# Shaping a minibinder against a KTSC domain protein

A tryptophan sits beside a leucine on a helical stretch of our target, a KTSC domain-containing protein from Gracilibacillus. Another helix adds phenylalanine, isoleucines, a leucine and two glutamates to the site.

Target sequence: MMKTTTFNRQLWELNSFDSISYDKEKKLLCIYFFNGITLEFHSISEEIIFQFILETNKEGFIEERLKTTFPFHEVTCPSSVHLNM

Starting binder, 94 residues: NKAVERAQEAFKEVAQFVEDNASDRRGLFVLFQAFRRTRRSLVKAFKELAREAEDSESAREDLRRLRRFIKKFTFESRALIKRLEERIRERERQ

The two are predicted to dock like this:
């Protein structure tokens, strides 16, 4: 089940995002940027999530650790792959 | 001071995340390892601040606060692990 967490922008000095969602079973991390882009990272273990939550430079962690180590892609809205009318 | 506030919020978020995601025994081990990594980072920050503290009362006060926080963090993270283990045991009985 995917859960959303919102960080304190001022405390973490966040300029580009403040919300994430993680699904442990799918190992899927979604990061919701203010510009409307969502990054979907795959193969994300709980350990990486705990490290991210505890990271003081979260935006640097995204660019330097997540984008360089794990497969990801961009979407502009939540997935609709399994939705039918 | 900011480092302490960040660690306090981060612990709260981790605790909430774990409670909401119904950890199993493997997840409990992973969480334990993540807390150990965080504690090492706090100890590293303590050592860096200690080098500054010789010439600043503000830095010495911050050093004392950080030391107390590391002790509190260690205690609280272990308490959370214990609660989750008890919850896992309850599920296994049913």
């Amino acid at each position: 089940m995917m859960k959303t967490t919102t960080f304190n922008r001022q405390l973490w000095e966040l300029n580009s995002f403040d919300s994430i969602s993680y699904d442990k079973e799918k190992k899927l991390l979604c990061i919701y940027f203010f510009n409307g882009i969502t990054l979907e990272f795959h193969s994300i273990s709980e350990e990486i999530i705990f490290q991210f939550i505890l990271e003081t430079n979260k935006e640097g962690f995204i660019e330097e650790r997540l984008k360089t180590t794990f497969p990801f892609h961009e979407v502009t809205c939540p997935s609709s792959v399994h939705l039918n009318m | 001071n900011k480092a302490v506030e960040r660690a306090q919020e981060a612990f709260k978020e981790v605790a909430q995340f774990v409670e909401d995601n119904a950890s199993d025994r493997r997840g409990l081990f992973v969480l334990f390892q993540a807390f150990r990594r965080t504690r090492r980072s706090l100890v590293k920050a303590f050592k860096e601040l200690a080098r500054e503290a010789e010439d600043s009362e503000s830095a010495r006060e911050d050093l004392r606060r950080l030391r107390r926080f590391i002790k509190k963090f260690t205690f609280e993270s272990r308490a959370l692990i214990k609660r989750l283990e008890e919850r896992i045991r309850e599920r296994e009985r049913q």

The binder's first helix runs from target L11 and W12 across to F50 and Y22, while its second touches target E47 and F50. All structures and binding changes here come from a prediction model, not from measurement. Each candidate is made from the best design so far, the incumbent, and compared with it.

## Candidate 1

On the binder's first helix, R6 and E9 both lie against target L11 and W12. R6 also pairs with target E13, and E9 hydrogen-bonds to W12. Do R6->Y and E9->R undermine what the incumbent does well?

Yes, predicted binding weakens, and the binder has no reliable placement. Removing one charge and reversing another may disrupt these polar contacts.

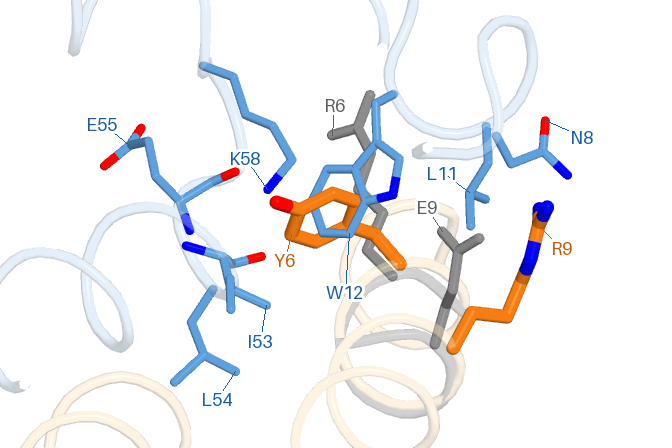
R6->Y and E9->R are overlaid on the earlier pose near target L11 and W12, with old side chains gray, new ones orange and target residues blue. The close-ups each come from a single predicted structure, whose polar contacts are dashed; a bond that most other predictions lack is treated as absent in the text.

## Candidate 2

Binder F11 has no steady target contact, while L31, on the second helix, rests against target F50. Do F11->M and L31->N make the association less stable?

Yes, it is predicted to be less stable, with an uncertain pose. Polar asparagine probably suits a phenyl ring poorly, though replacing F11 could also disturb the binder's fold.

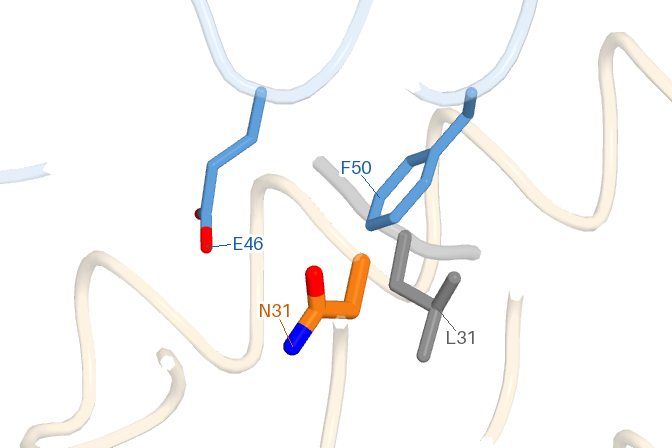
L31->N is shown with target E46 and F50.

## Candidate 3

Binder E13 touches target T5, and binder F17 nestles among target Y22, I49 and F50. Does the candidate with E13->Q and F17->S bind more tightly than the incumbent?

No, less tightly, the model predicts. The new contacts are unresolved, but little serine seems unlikely to fill the space an aromatic ring leaves.

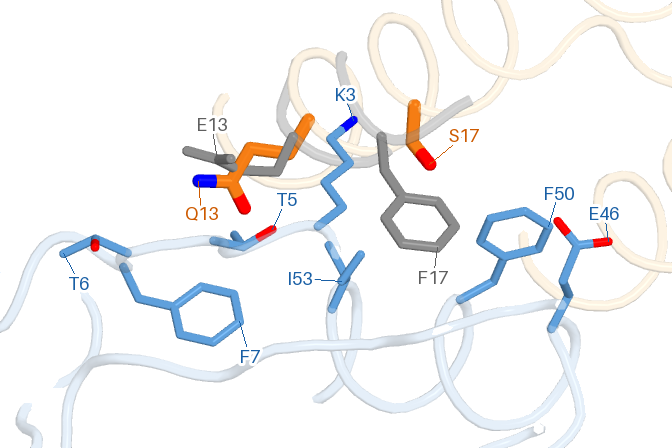
E13->Q and F17->S appear with target T5, F50 and I53.

## Candidate 4

Binder E5 leans on target L11, while E9 hydrogen-bonds to target W12 and the N8 backbone. Would passing over E5->P with E9->Y mean missing a better binder?

No, predicted binding declines, and no clear pose emerges. Proline may distort the helix, and tyrosine may fail to replace the carboxylate's hydrogen bonds.

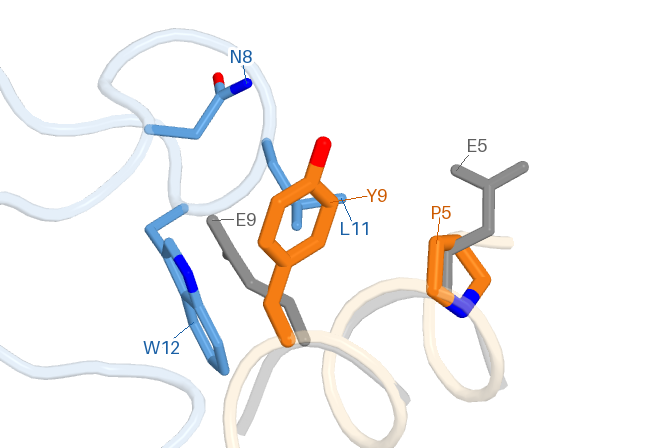
E5->P and E9->Y are shown with target N8, L11 and W12.

## Candidate 5

Binder E9 bonds to target W12, whereas A34, on the binder's second helix, has no regular partner. Would E9->Y and A34->Y make the binder better?

Probably not; it looks worse in the prediction and docks uncertainly. Losing glutamate is again a suspect, but so is added bulk at position 34.

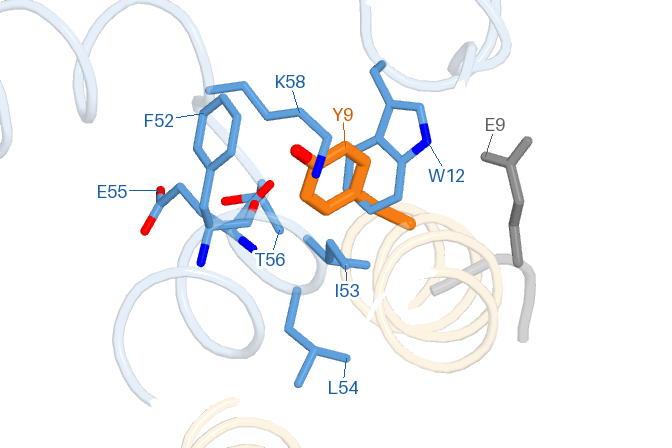
E9->Y is overlaid on the earlier pose near target W12, I53 and L54.

## Candidate 6

Binder N21 sits in a loop without steady target contact, and L31 meets target F50. Do N21->D and L31->M undermine the incumbent's hold?

Yes, the modelled hold weakens. Methionine keeps position 31 hydrophobic, so leucine's shape or the loop's new charge may matter; there is no dependable pose to tell us which.

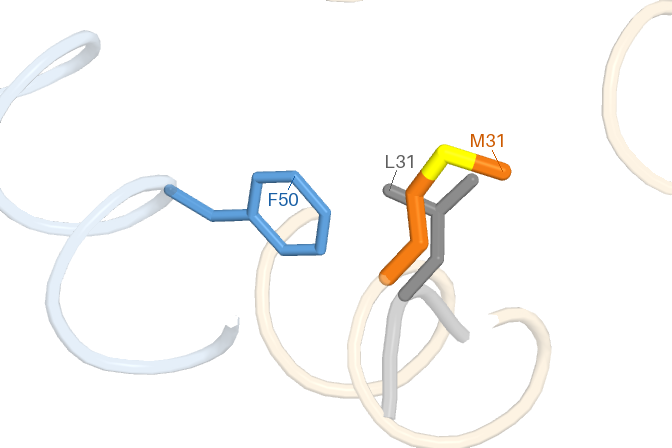
L31->M is overlaid on the earlier pose beside target F50.

## Candidate 7

Binder loop residue S23 grazes target K24 and E46, while L31 lies against target F50. Do S23->D and L31->R destabilize the association?

Yes, computed stability falls. The geometry is uncertain, but aspartate could repel E46, and arginine brings charge to a hydrophobic contact.

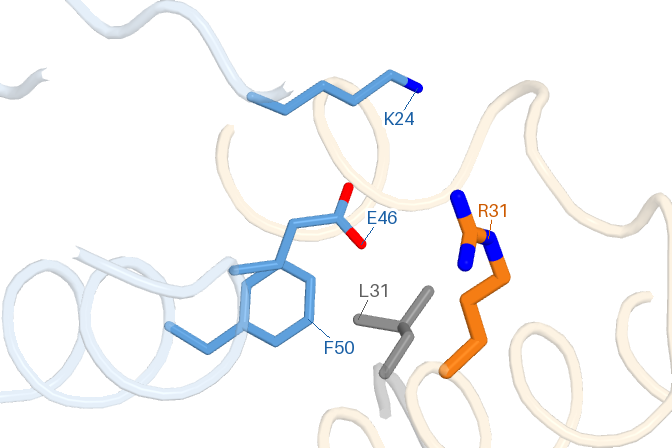
L31->R appears with target K24, E46 and F50.

## Candidate 8

Binder E9 bonds to target N8 and W12, while N21 lacks a steady partner. Does the candidate with E9->F and N21->E bind more tightly?

No, it is expected to bind less tightly, and its placement is unclear. Phenylalanine cannot make glutamate's hydrogen bonds, a plausible cost, though the loop mutation may contribute.

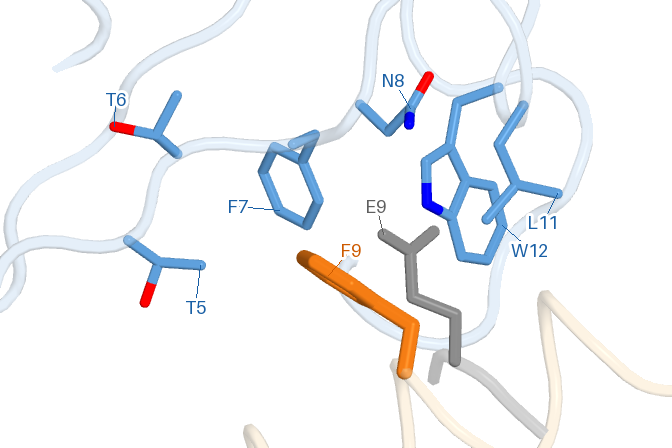
E9->F is shown with target N8, L11 and W12.

## Candidate 9

Binder R6 bonds to the target's L11 backbone and E13, and binder F17 contacts target Y22, I49 and F50. Would dropping R6->L with F17->K from the panel cost us a better binder?

No, modelled binding declines, leaving no trustworthy pose. Charged lysine probably fits that hydrophobic patch badly, and leucine cannot form arginine's salt bridge.

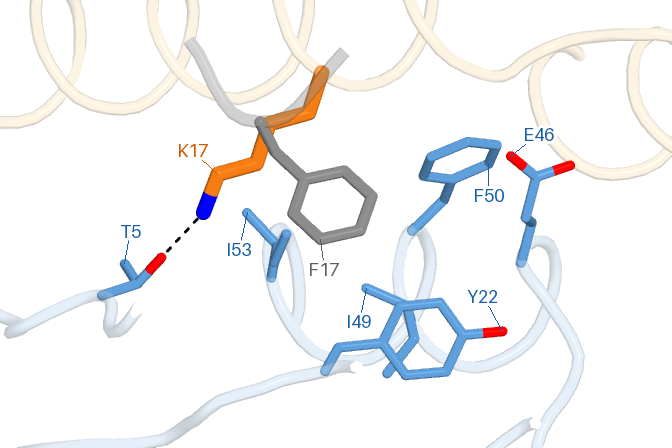
F17->K appears with target Y22, I49 and F50.

## Candidate 10

Binder D24, in the loop, has no consistent contact, and L31 touches target F50. Would D24->E and L31->H improve the binder?

Probably not; the prediction is worse and the pose unsettled. Every replacement for L31 so far accompanies a decline, suggesting that F50 prefers leucine, although each comes with a second mutation.

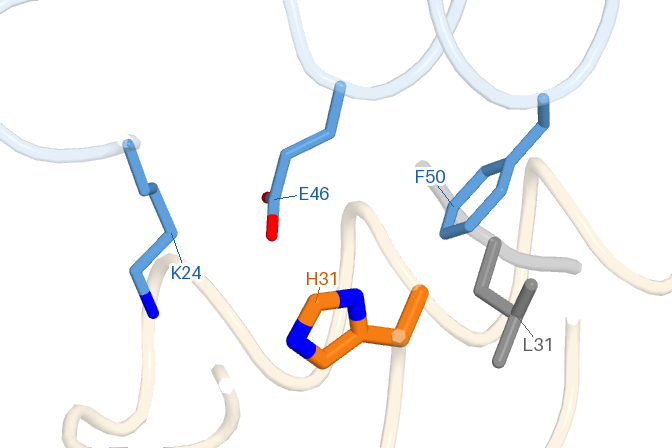
L31->H is shown with target K24, E46 and F50.

## Candidate 11

Binder E5 rests on target L11, and A34 makes no lasting target contact. Do E5->N and A34->G undermine what the incumbent does well?

No, they build on it, with a large predicted gain, and both are carried forward. N5 still touches L11, G34 just brushes target L54, and binder E9 loses its packing against target W12.

These small shifts do not explain so large a gain. Perhaps removing a methyl group lets the second helix settle closer, or removing a negative charge helps the first. Neither mutation can take the credit alone.

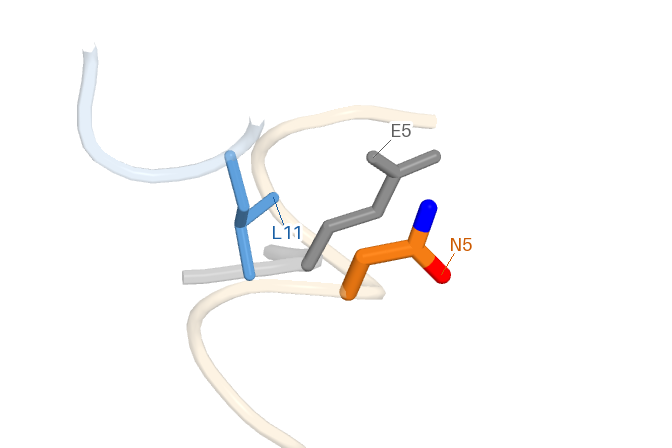
E5->N appears beside target L11.

## Candidate 12

In the new incumbent, N5 touches target L11 and N21 touches target K24. Do N5->W and N21->W make the association less stable?

Yes, far less stable in the prediction. Binder W5 has no steady contact, while W21 reaches target K3, Y22 and F50. Target L54 gains binder V14 as a partner and loses binder F35. The bulky rings may shift how the binder sits, so new contacts need not mean a better fit.

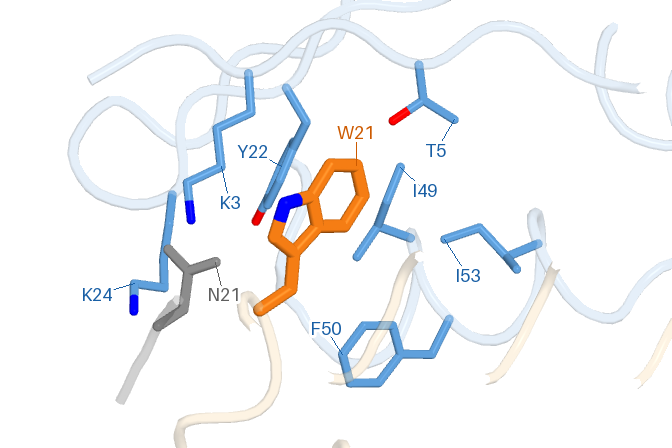
N21->W is shown with target K3, Y22, K24 and F50.

## Candidate 13

Binder R6 lies along target L11 and W12, and F17 now contacts target Y22, E46, I49 and F50. Do R6->N and F17->Y give tighter binding than the incumbent's?

No, predicted binding is much weaker, with no reliable arrangement. Asparagine may be too short to reach the L11 backbone, and tyrosine's hydroxyl may be costly to bury.

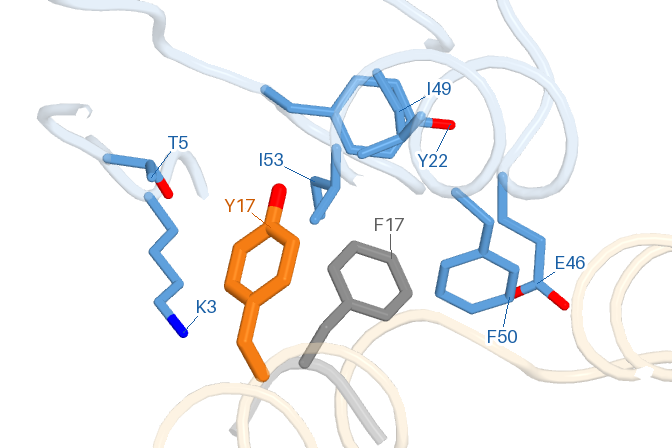
F17->Y is overlaid on the earlier pose near target Y22, E46, I49 and F50.

## Candidate 14

Binder R6 hydrogen-bonds to the target's L11 backbone, and R26, on the binder's second helix, forms a salt bridge with target E47. Would setting aside R6->Y with R26->H mean missing a better binder?

No, computed binding falls sharply, and the pose is uncertain. Histidine, shorter and mostly neutral, probably gives up the salt bridge, while tyrosine may miss the backbone bond.

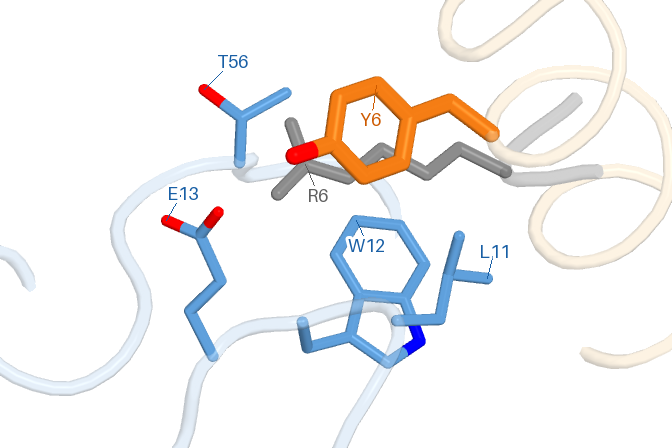
R6->Y appears with target L11, W12 and E13.

## Candidate 15

Binder R6 contacts target L11 and W12, while V14, farther along the first helix, touches target I53. Would R6->Q and V14->L make the binder better?

Probably, yes: the prediction improves, and this candidate becomes the incumbent. Q6 keeps both the packing and the hydrogen bond to the L11 backbone. L14 spans target F50, I53 and L54, although binder F35 loses its contact with L54. Leucine plausibly fills the hydrophobic patch better while glutamine takes over arginine's role, but neither is tested alone.

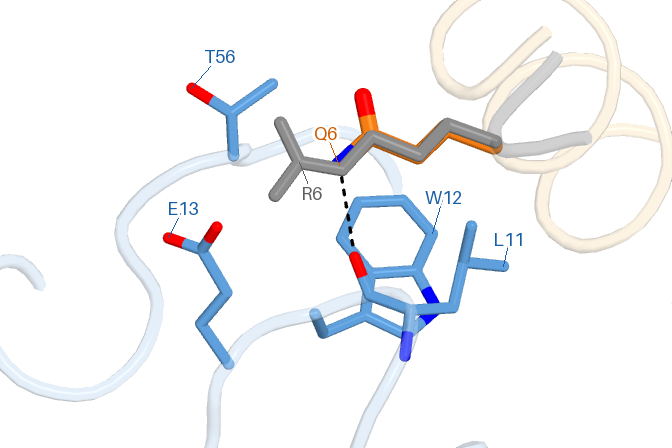
R6->Q is shown with target L11, W12 and E13.

## Candidate 16

Binder D20 only skims target K3, while V30, on the second helix, meets target E47 and Q51. Do D20->N and V30->I undermine the incumbent?

Yes, severely, according to the model. N20 still skims K3, and I30 keeps E47 but loses Q51. The larger side chain may fit poorly, or neutralizing D20 may remove an attraction to K3; the contacts alone hardly explain the size of the drop.

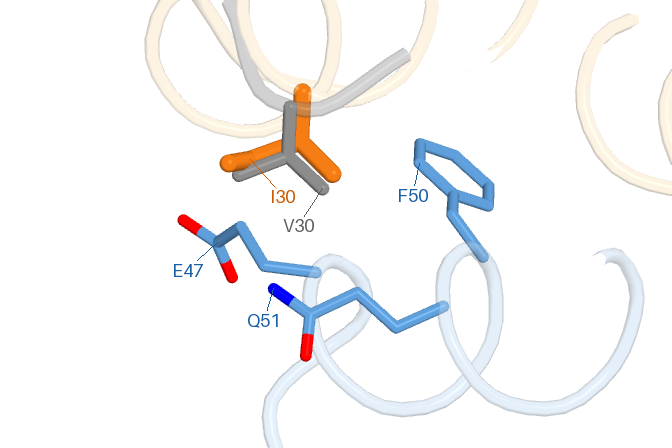
V30->I appears with target E47, F50 and Q51.

## Candidate 17

In this incumbent, E9 lies against target L11 and W12 and hydrogen-bonds to W12. R68, on the binder's third helix, has no steady target contact. Do E9->Q and R68->Q destabilize the association?

Yes, predicted stability drops greatly, and the binder cannot be placed with confidence. Glutamine is about glutamate's size, but its neutral amide may accept the tryptophan's hydrogen bond less well.

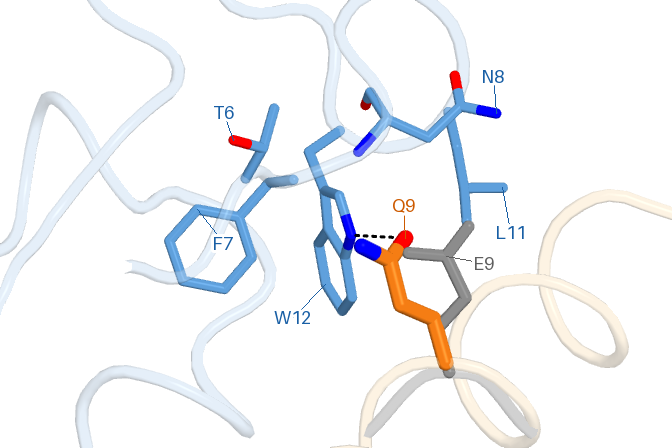
E9->Q is shown with target F7, N8, L11 and W12.

## Candidate 18

Binder N1, at the tip of the chain, has no regular target partner, while E9 bonds to target W12. Does the candidate with N1->L and E9->Q bind more tightly?

No, far less tightly in the prediction, again without a clear pose. E9->Q now accompanies two large losses, each alongside a different mutation outside the interface, which points to the missing carboxylate as the likely cause.

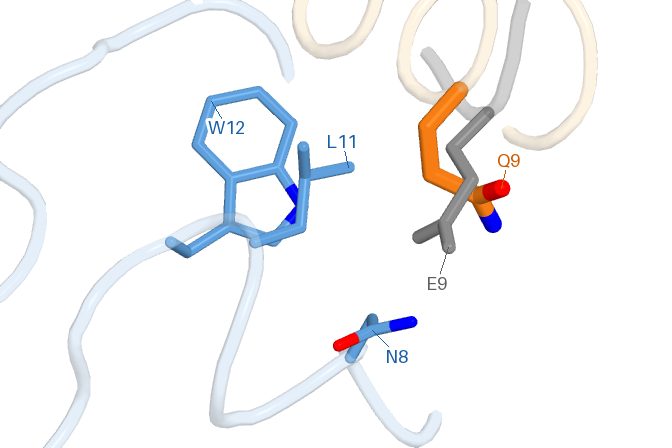
E9->Q appears with target N8, L11 and W12.

## What does this target want?

The best design is candidate 15, which carries E5->N, R6->Q, V14->L and A34->G. It is predicted to bind far better than the starting design, with a confidently modelled interface.

Final sequence: NKAVNQAQEAFKELAQFVEDNASDRRGLFVLFQGFRRTRRSLVKAFKELAREAEDSESAREDLRRLRRFIKKFTFESRALIKRLEERIRERERQ

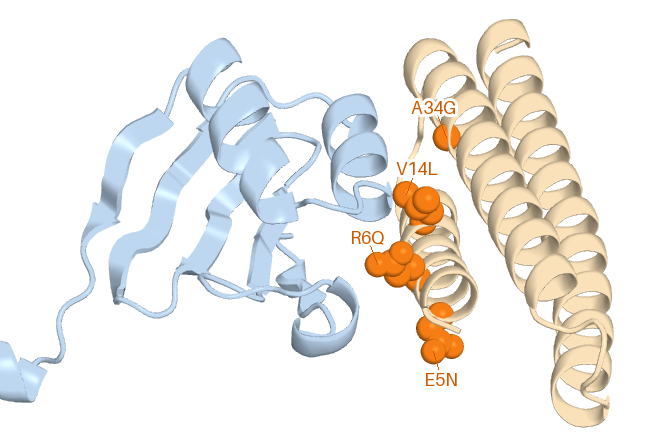
The final complex shows the target in pale blue and the binder in pale orange, with side chains that differ from the start as orange spheres.

Around target L11 and W12, the predictions favor polar side chains that both pack and hydrogen-bond: glutamate at binder position 9, and glutamine or arginine at 6. Across target Y22, F50, I53 and L54, they favor the hydrophobic binder residues L14, F17 and L31. At the edges, binder K2 and R26 supply positive charges for target E13 and E47, and binder V30 fits against target E47 and Q51. The small binder residues N5 and G34 are favored as a pair.

Because mutations come in pairs, advice on any single position is an inference. With that caution, the predictions favor designs that avoid replacing binder E9, even with glutamine, putting polar or charged groups at 17 or 31, or adding large aromatic rings at 5, 6, 21 or 34.